# Nanobody mutations against a DUF2577 domain-containing protein

The target is a DUF2577 domain-containing protein, and the sequence used here may be a single domain of it. The binding site spans strands and loops, mixing small hydrophobic patches with charged side chains.

Target sequence: MQNDYNMIANLIKNMAVNAVDATVPVTILTGKVISEAPLQIALDSKMIIPEERIKLTKNTSDWTAEISVDHITENRSGGGGYALFESHNHEYKGRKKFLIHNALKVGDEVWLIRETGGQRFIAFDRVYNPNTGCTTK

Starting nanobody (VHH) sequence: QVQLQESGGGLVQPGGSLRLSCAASGFTVDDYAMSWVRQAPGEGREWVSTIRAGTDETTYADSVKGRFTIARDNVKNTLYLLMDSLKSDDTAVYYCARRGDGEDQRGYWGQGTQVTVSS

Predicted starting complex, target first:
Amino acid sequence: MQNDYNMIANLIKNMAVNAVDATVPVTILTGKVISEAPLQIALDSKMIIPEERIKLTKNTSDWTAEISVDHITENRSGGGGYALFESHNHEYKGRKKFLIHNALKVGDEVWLIRETGGQRFIAFDRVYNPNTGCTTK
Amino acid sequence: QVQLQESGGGLVQPGGSLRLSCAASGFTVDDYAMSWVRQAPGEGREWVSTIRAGTDETTYADSVKGRFTIARDNVKNTLYLLMDSLKSDDTAVYYCARRGDGEDQRGYWGQGTQVTVSS
């Protein structure tokens, strides 16, 4: 009697967990870039996400930034003794275009969001751990 | 208009060498990461090598490290792949690629050049 009740309760719990897992809920993962073209990201040695299932962000791709700049350098003069020139400044204004080189590289560890349903992944940024040990920065 | 045209493929014996070229137009090769990709018959595309914009850092697939060298010539606006110690497993169509961005992830690819390594 008590053993049968416990078996039924465990079965119901397992069925409930399995039902939730079958919805393939959104989750956060990490992966490693193993190919740059076509883009491929490995979750482990047996699961590789192909390019068509990966969405990129501006943090993980090349893109062009347009920046409004209104900047004047400080006045200064230069030289000494025999090489003297007048104080002047430079005005740097306008919209400028910059090509931002954020495309993923082989060996990059990336944060991934697995979308609900498990068919698409967002590679939204590199894993960055600036305080983890000694480097030659 | 972005265009990529590969050349330099051919038939070579095992242990031989080839130099592939990729002429680019519509952009400057020094401004973008550029890659070589190959596809053997009946297989998917396999990444071979990349050279980075700015730093000229190079990366290689493990299968080609020490045998292949990626390079570019900014005067000719041309990407190269120098292939040494060729093996039969290197037989494939070789493509030059500029990787796409978040809006156009497919990128820009050339038509390919055939490399055949056969005794």

Residues are numbered sequentially along each chain, without an antibody numbering scheme. In the starting complex, the binder's framework residues V37, R45, W47 and W109 lie against the target stretch from S35 to P38. CDR2 reaches target E36, H101 and K105, while CDR1 meets target L99 and CDR3 extends to target L56.

All structures and binding effects described here are predicted by computation, and none is measured in a laboratory. Each mutant is made from, and compared with, the best design so far, called the incumbent.

## R52D

R52D, in CDR2, is predicted to impair binding. The original arginine rests against target K105 despite their shared positive charge, so aspartate might seem the natural partner, yet the mutant cannot be placed reliably on the target. The reach and packing of a large side chain may matter more here than charge complementarity. The starting design remains the incumbent.

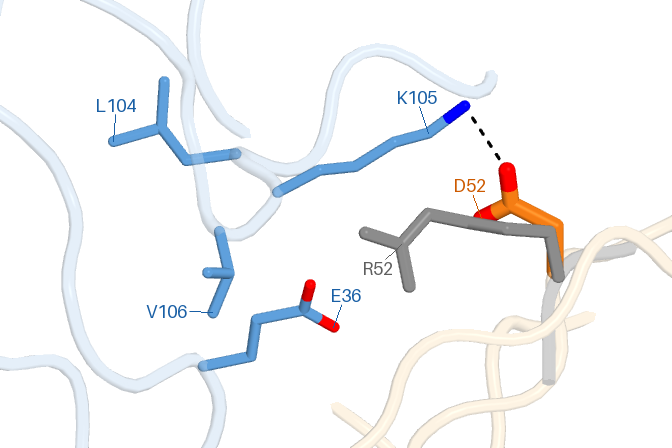
R52D is shown with the old side chain in gray, the new one in orange, and target E36, L104, K105 and V106 in blue. Dashes in these pictures mark polar contacts in a single prediction; some don't hold up in repeat predictions, and the text doesn't count them.

## D101L

With D101L in CDR3, predicted affinity increases. Aspartate and leucine both only graze target D62, and elsewhere binder Y32, T50 and A53 lose their packing against target L99, E36 and H101, respectively. Added contact therefore does not explain the gain, which may come from removing a negative charge near the acidic target D62. The mutant becomes the incumbent.

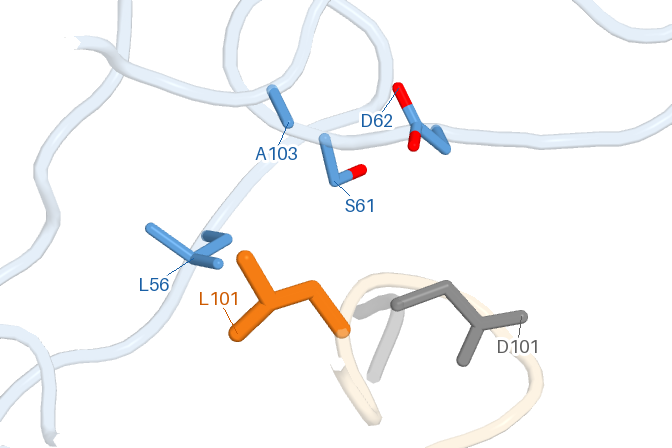
D101L is shown with target L56, S61, D62 and A103.

## T59Y

The CDR2 mutant T59Y is predicted to bind far worse. Threonine forms a hydrogen bond with target E36, whereas tyrosine leaves the complex without a dependable arrangement. A likely reason is that the large aromatic ring does not fit the space beside that glutamate. T59 stays.

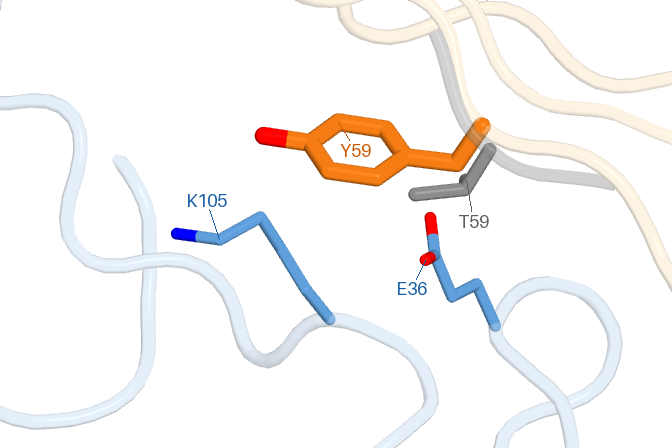
T59Y appears beside target E36 and K105.

## R52P

Predicted affinity decreases with R52P. In the incumbent, this CDR2 arginine forms a salt bridge with target E36, donates a hydrogen bond to the backbone of target A103 and lies against target K105. Proline makes no lasting contact with the target, probably because its compact ring cannot span the gap. The mutation is dropped.

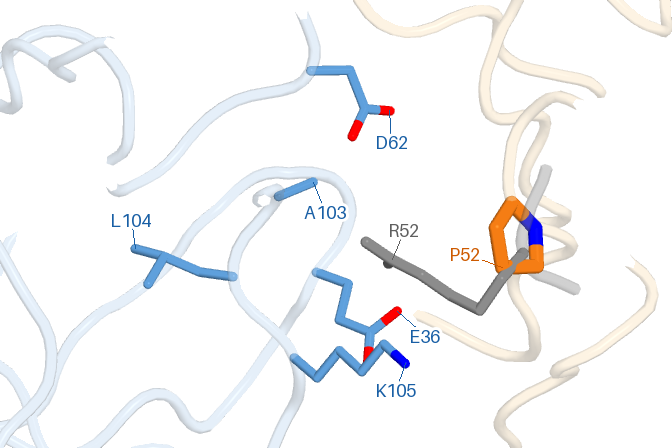
R52P is shown among target E36, D62, A103, L104 and K105.

## R52G

The R52G mutant is predicted to bind more weakly. Glycine has no side chain to replace the arginine's contacts with target E36, A103 and K105, and it holds no consistent contact of its own. Since flexible glycine and rigid proline both fall short, lost side-chain reach is a simpler explanation than loop stiffness. The incumbent keeps R52.

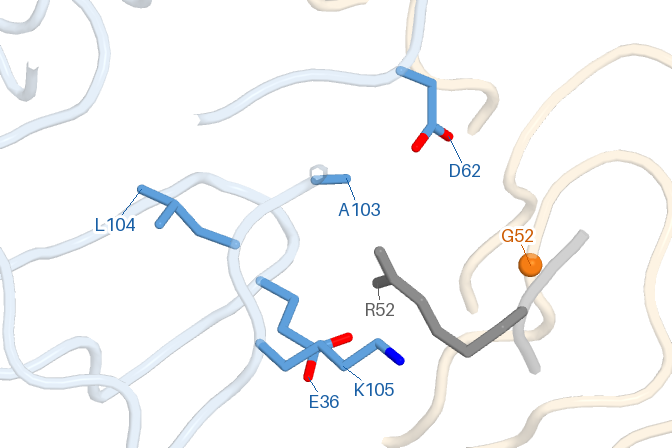
R52G is drawn with target E36, D62, A103, L104 and K105.

## L101E

L101E, in CDR3, is less likely to bind, by the model. Where leucine only brushes target D62, glutamate presses against it and forms a hydrogen bond with target T64. Binder R99 and W109 also gain packing, against target A103 and A37. The cost of returning a negative charge to the vicinity of target D62 plausibly outweighs these additions, so L101 is retained.

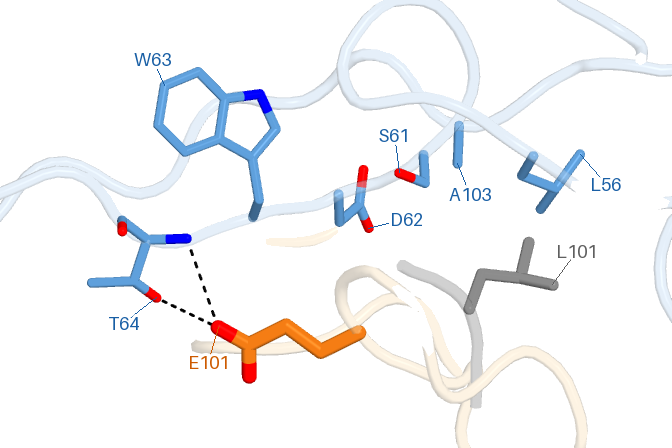
L101E is shown with target L56, S61, D62, W63, T64 and A103.

## R99G

The CDR3 mutation R99G is predicted to impair binding severely. Arginine lies along target E36 and forms a hydrogen bond with its backbone, while the glycine mutant has no trustworthy bound position. This suggests that the arginine anchors CDR3 to the target loop, although glycine could also loosen CDR3 itself. R99 stays.

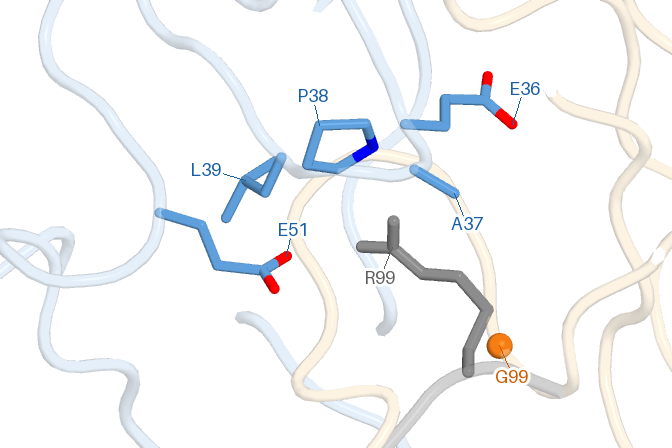
The R99G mutant is laid onto the earlier design's pose, with target E36, A37, P38, L39 and E51.

## A53V

With A53V in CDR2, the nanobody is predicted to bind worse. Alanine makes only glancing contact with target L99 and H101, and the larger valine settles against target H101. That closer packing does not account for the result. The incumbent is unchanged.

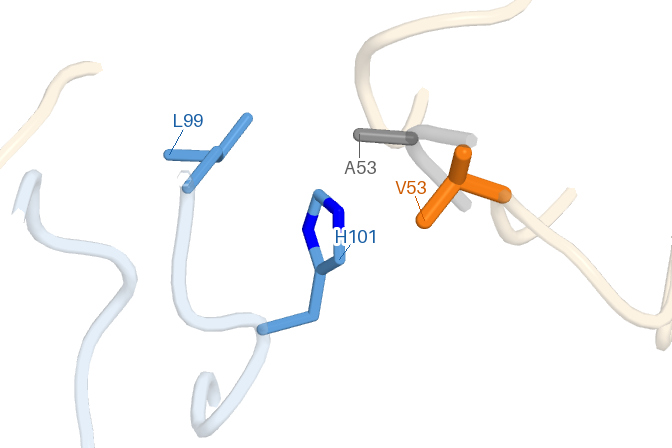
A53V appears next to target L99 and H101.

## S35F

The binder mutation S35F, in CDR1, is predicted to improve binding. Serine scarcely reaches target A37, whereas phenylalanine covers both target E36 and A37. The nanobody shifts on the target, bringing binder Y32 and L101 against target L99 and binder T50 against target E36, while the salt bridge from binder E57 to target K105 is lost.

The ring probably fills space left open over the small target alanine, and the shift may contribute too. F35 joins L101 in the incumbent.

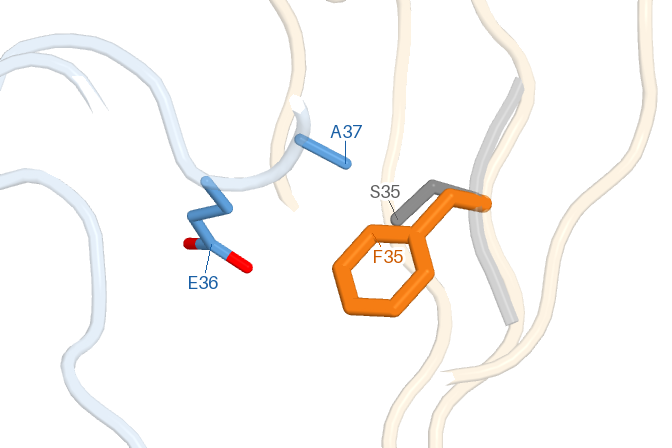
Binder S35F is shown with target E36 and A37.

## T50H

Predicted affinity decreases sharply with T50H in CDR2. Threonine sits against target E36 and forms a hydrogen bond with it, but with histidine no convincing complex emerges. Histidine can also form hydrogen bonds, so the likelier problem is the size and geometry of its ring in a confined spot. T50 is kept.

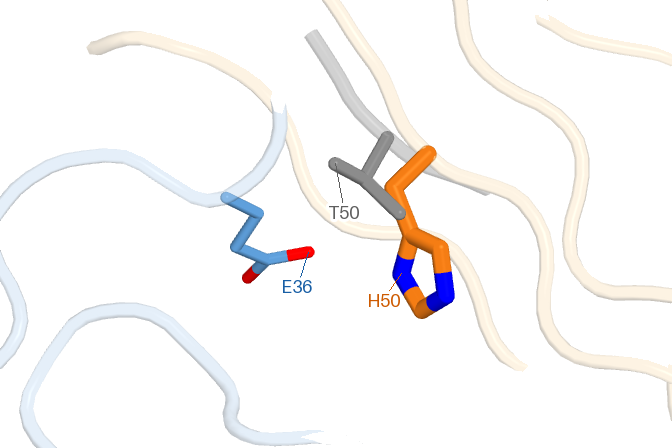
T50H is drawn beside target E36.

## G107L

The CDR3 mutant G107L is predicted to bind more tightly. Glycine has no persistent target contact, while leucine nestles against target A37, P38 and E51. The binder moves again: its A53 gains a backbone hydrogen bond to target H101, its E57 regains the salt bridge with target K105, and its Q105 meets target S61. Binder Y32, R45 and T50 give up packing against target L99, P38 and E36, respectively.

Alanine and proline offer a nonpolar surface that suits leucine, and covering it is a plausible source of the gain. L107 is carried forward with F35 and L101.

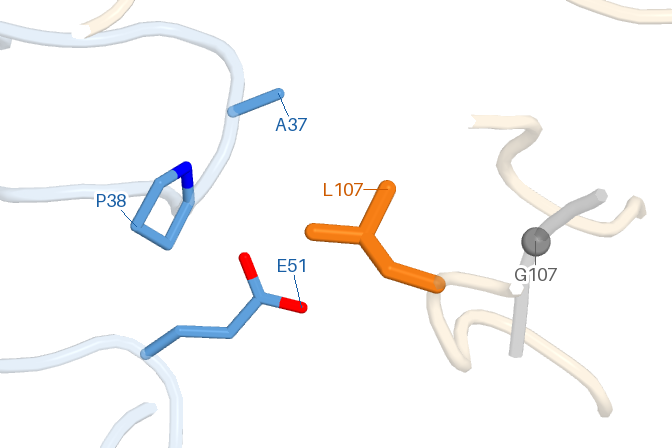
G107L is shown with target A37, P38 and E51.

## L107F

L107F is predicted to bind worse than the incumbent. Phenylalanine touches target A37, P38 and E51 just as leucine does, but other CDR3 contacts suffer. Binder R99 loses its hydrogen bond to the backbone of target E36, and binder Q105 loses both its packing against target S61 and its hydrogen bond to the backbone of target D62. The larger, stiffer ring may push the loop out of place. Leucine stays.

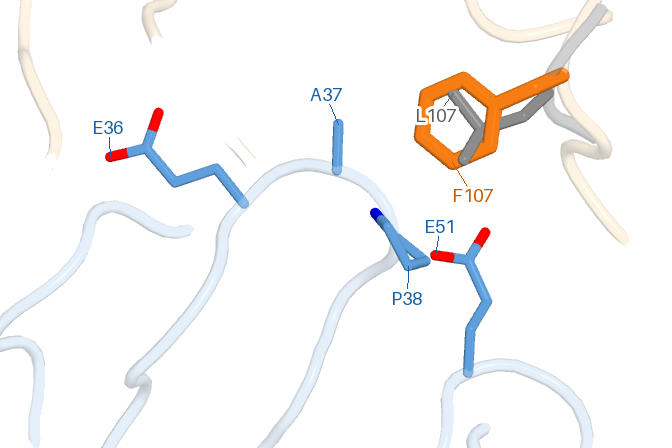
L107F appears with target E36, A37, P38 and E51.

## R52W

R52W leaves predicted affinity about the same. Arginine's salt bridge with target E36 disappears, along with its positive charge near target K105. Tryptophan instead lies across target E36, A103 and K105, and binder A53 loses its backbone hydrogen bond to target H101. Together with the aspartate, proline and glycine mutants, this suggests that the position needs size and reach more than a particular charge. With no clear gain, the incumbent keeps arginine.

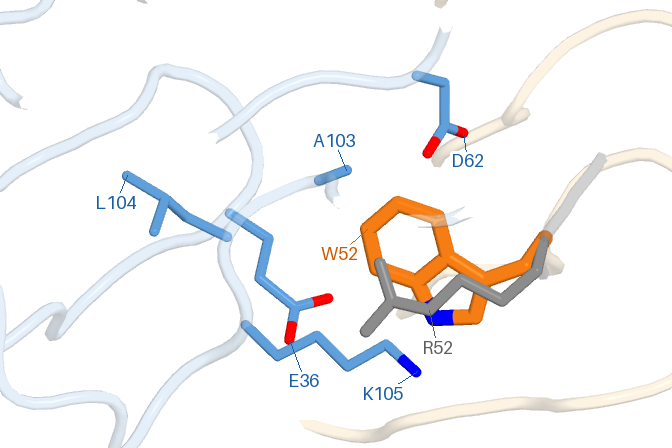
R52W is shown among target E36, D62, A103, L104 and K105.

## A53P

The CDR2 mutant A53P is predicted to bind about as well as the incumbent. Alanine's backbone hydrogen bond to target H101 gives way to packing between proline and target L99. Proline has no backbone amide hydrogen to donate, and its nonpolar contact may roughly offset the lost bond. A53 is retained.

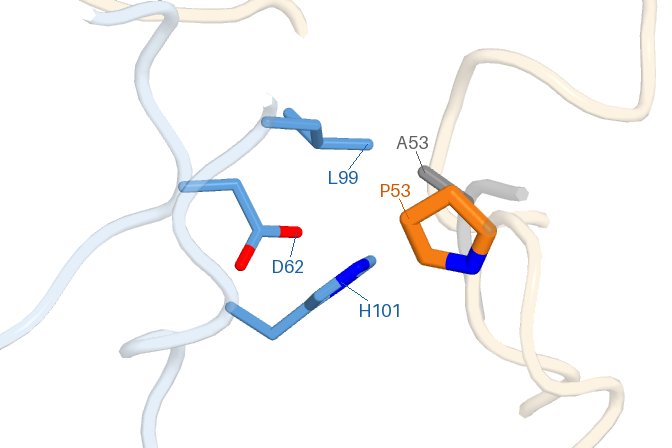
A53P is drawn with target D62, L99 and H101.

## T59A

T59A has little predicted effect on binding. Threonine's hydrogen bond to target E36 is lost, and alanine only skims that residue. The bond thus appears dispensable in this incumbent, which supports excess bulk as the problem with tyrosine at the same CDR2 position. The mutation is not adopted.

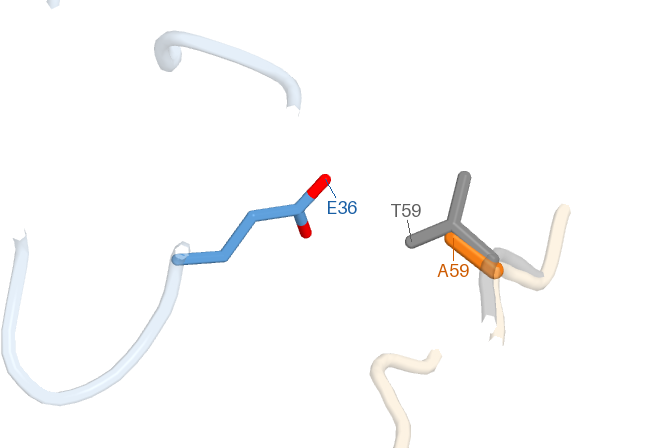
T59A appears beside target E36.

## Q105Y

With Q105Y in CDR3, the nanobody is about as likely to bind, by the model. Tyrosine preserves glutamine's packing against target L56 and S61 and the hydrogen bond to the backbone of target D62, and it adds packing against that aspartate. Meanwhile, binder A53 loses its backbone hydrogen bond to target H101, and binder L107 parts from target E51. These gains and losses may cancel, and Q105 stays.

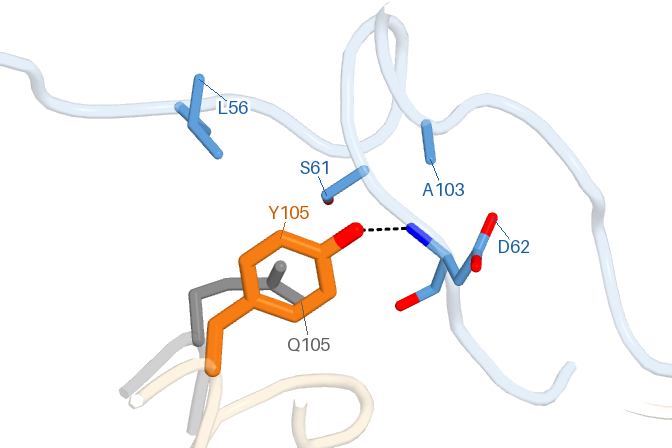
Q105Y is shown with target L56, S61, D62 and A103.

## E57M

Predicted affinity is essentially unchanged by E57M in CDR2. Glutamate forms a salt bridge with target K105, whereas methionine finds no stable partner. Binder R52 also trades its salt bridge with target E36 for a hydrogen bond to the backbone of target A103. The ion pairs seem to add little net benefit, as is common when water competes for charged groups. The incumbent keeps E57.

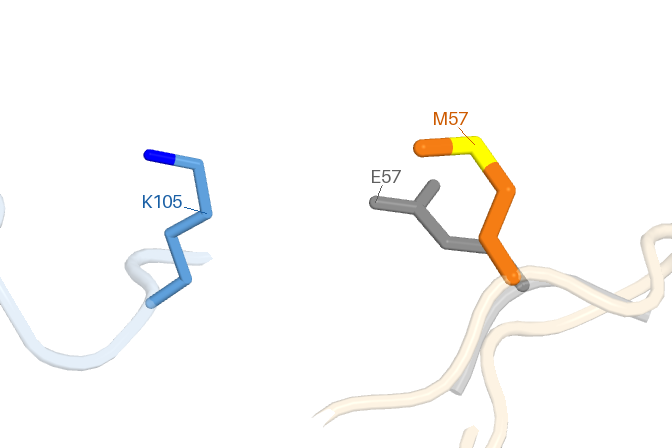
E57M is drawn next to target K105.

## D101L, S35F and G107L together

The best design overall carries D101L, S35F and G107L. It is predicted to bind far better than the starting nanobody, and its interface is modelled with confidence.

Final sequence: QVQLQESGGGLVQPGGSLRLSCAASGFTVDDYAMFWVRQAPGEGREWVSTIRAGTDETTYADSVKGRFTIARDNVKNTLYLLMDSLKSDDTAVYYCARRGLGEDQRLYWGQGTQVTVSS

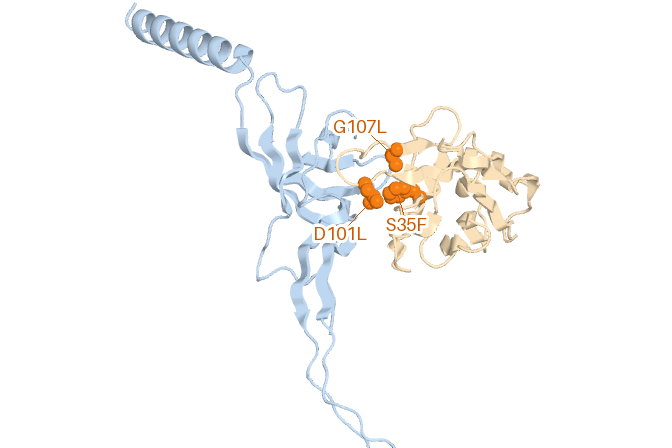
The whole final complex is shown with the target in pale blue, the binder in pale orange and the side chains that differ from the start as orange spheres.

## What this target wants from a binder

The predictions favor a binder that closely surrounds the target loop of E36, A37 and P38. Binder F35, V37, W47 and L107 supply its hydrophobic cover, with an aromatic ring preferred over serine at position 35 and leucine preferred over both glycine and phenylalanine at position 107. Binder T50 and R99 provide the polar anchoring: the small threonine bonds to target E36, and the long arginine reaches both that residue's backbone and target E51.

Toward target L56, S61, D62 and L99, the predictions favor nonpolar leucine over an acidic side chain at binder position 101. Binder G102 and Q105 form hydrogen bonds with the backbone of target D62, and tyrosine serves about equally at position 105. Binder position 52 does best with a large side chain, either arginine or tryptophan. Proline at binder position 53, methionine at 57 and alanine at 59 are each tolerated singly, without predicted benefit.

The largest predicted penalties come from placing bulky rings at binder positions 50 or 59, beside target E36, and from removing the side chain of binder R99. The predictions also argue against short side chains at binder position 52, valine at 53 and negative charge at 101, even where the last two add contacts.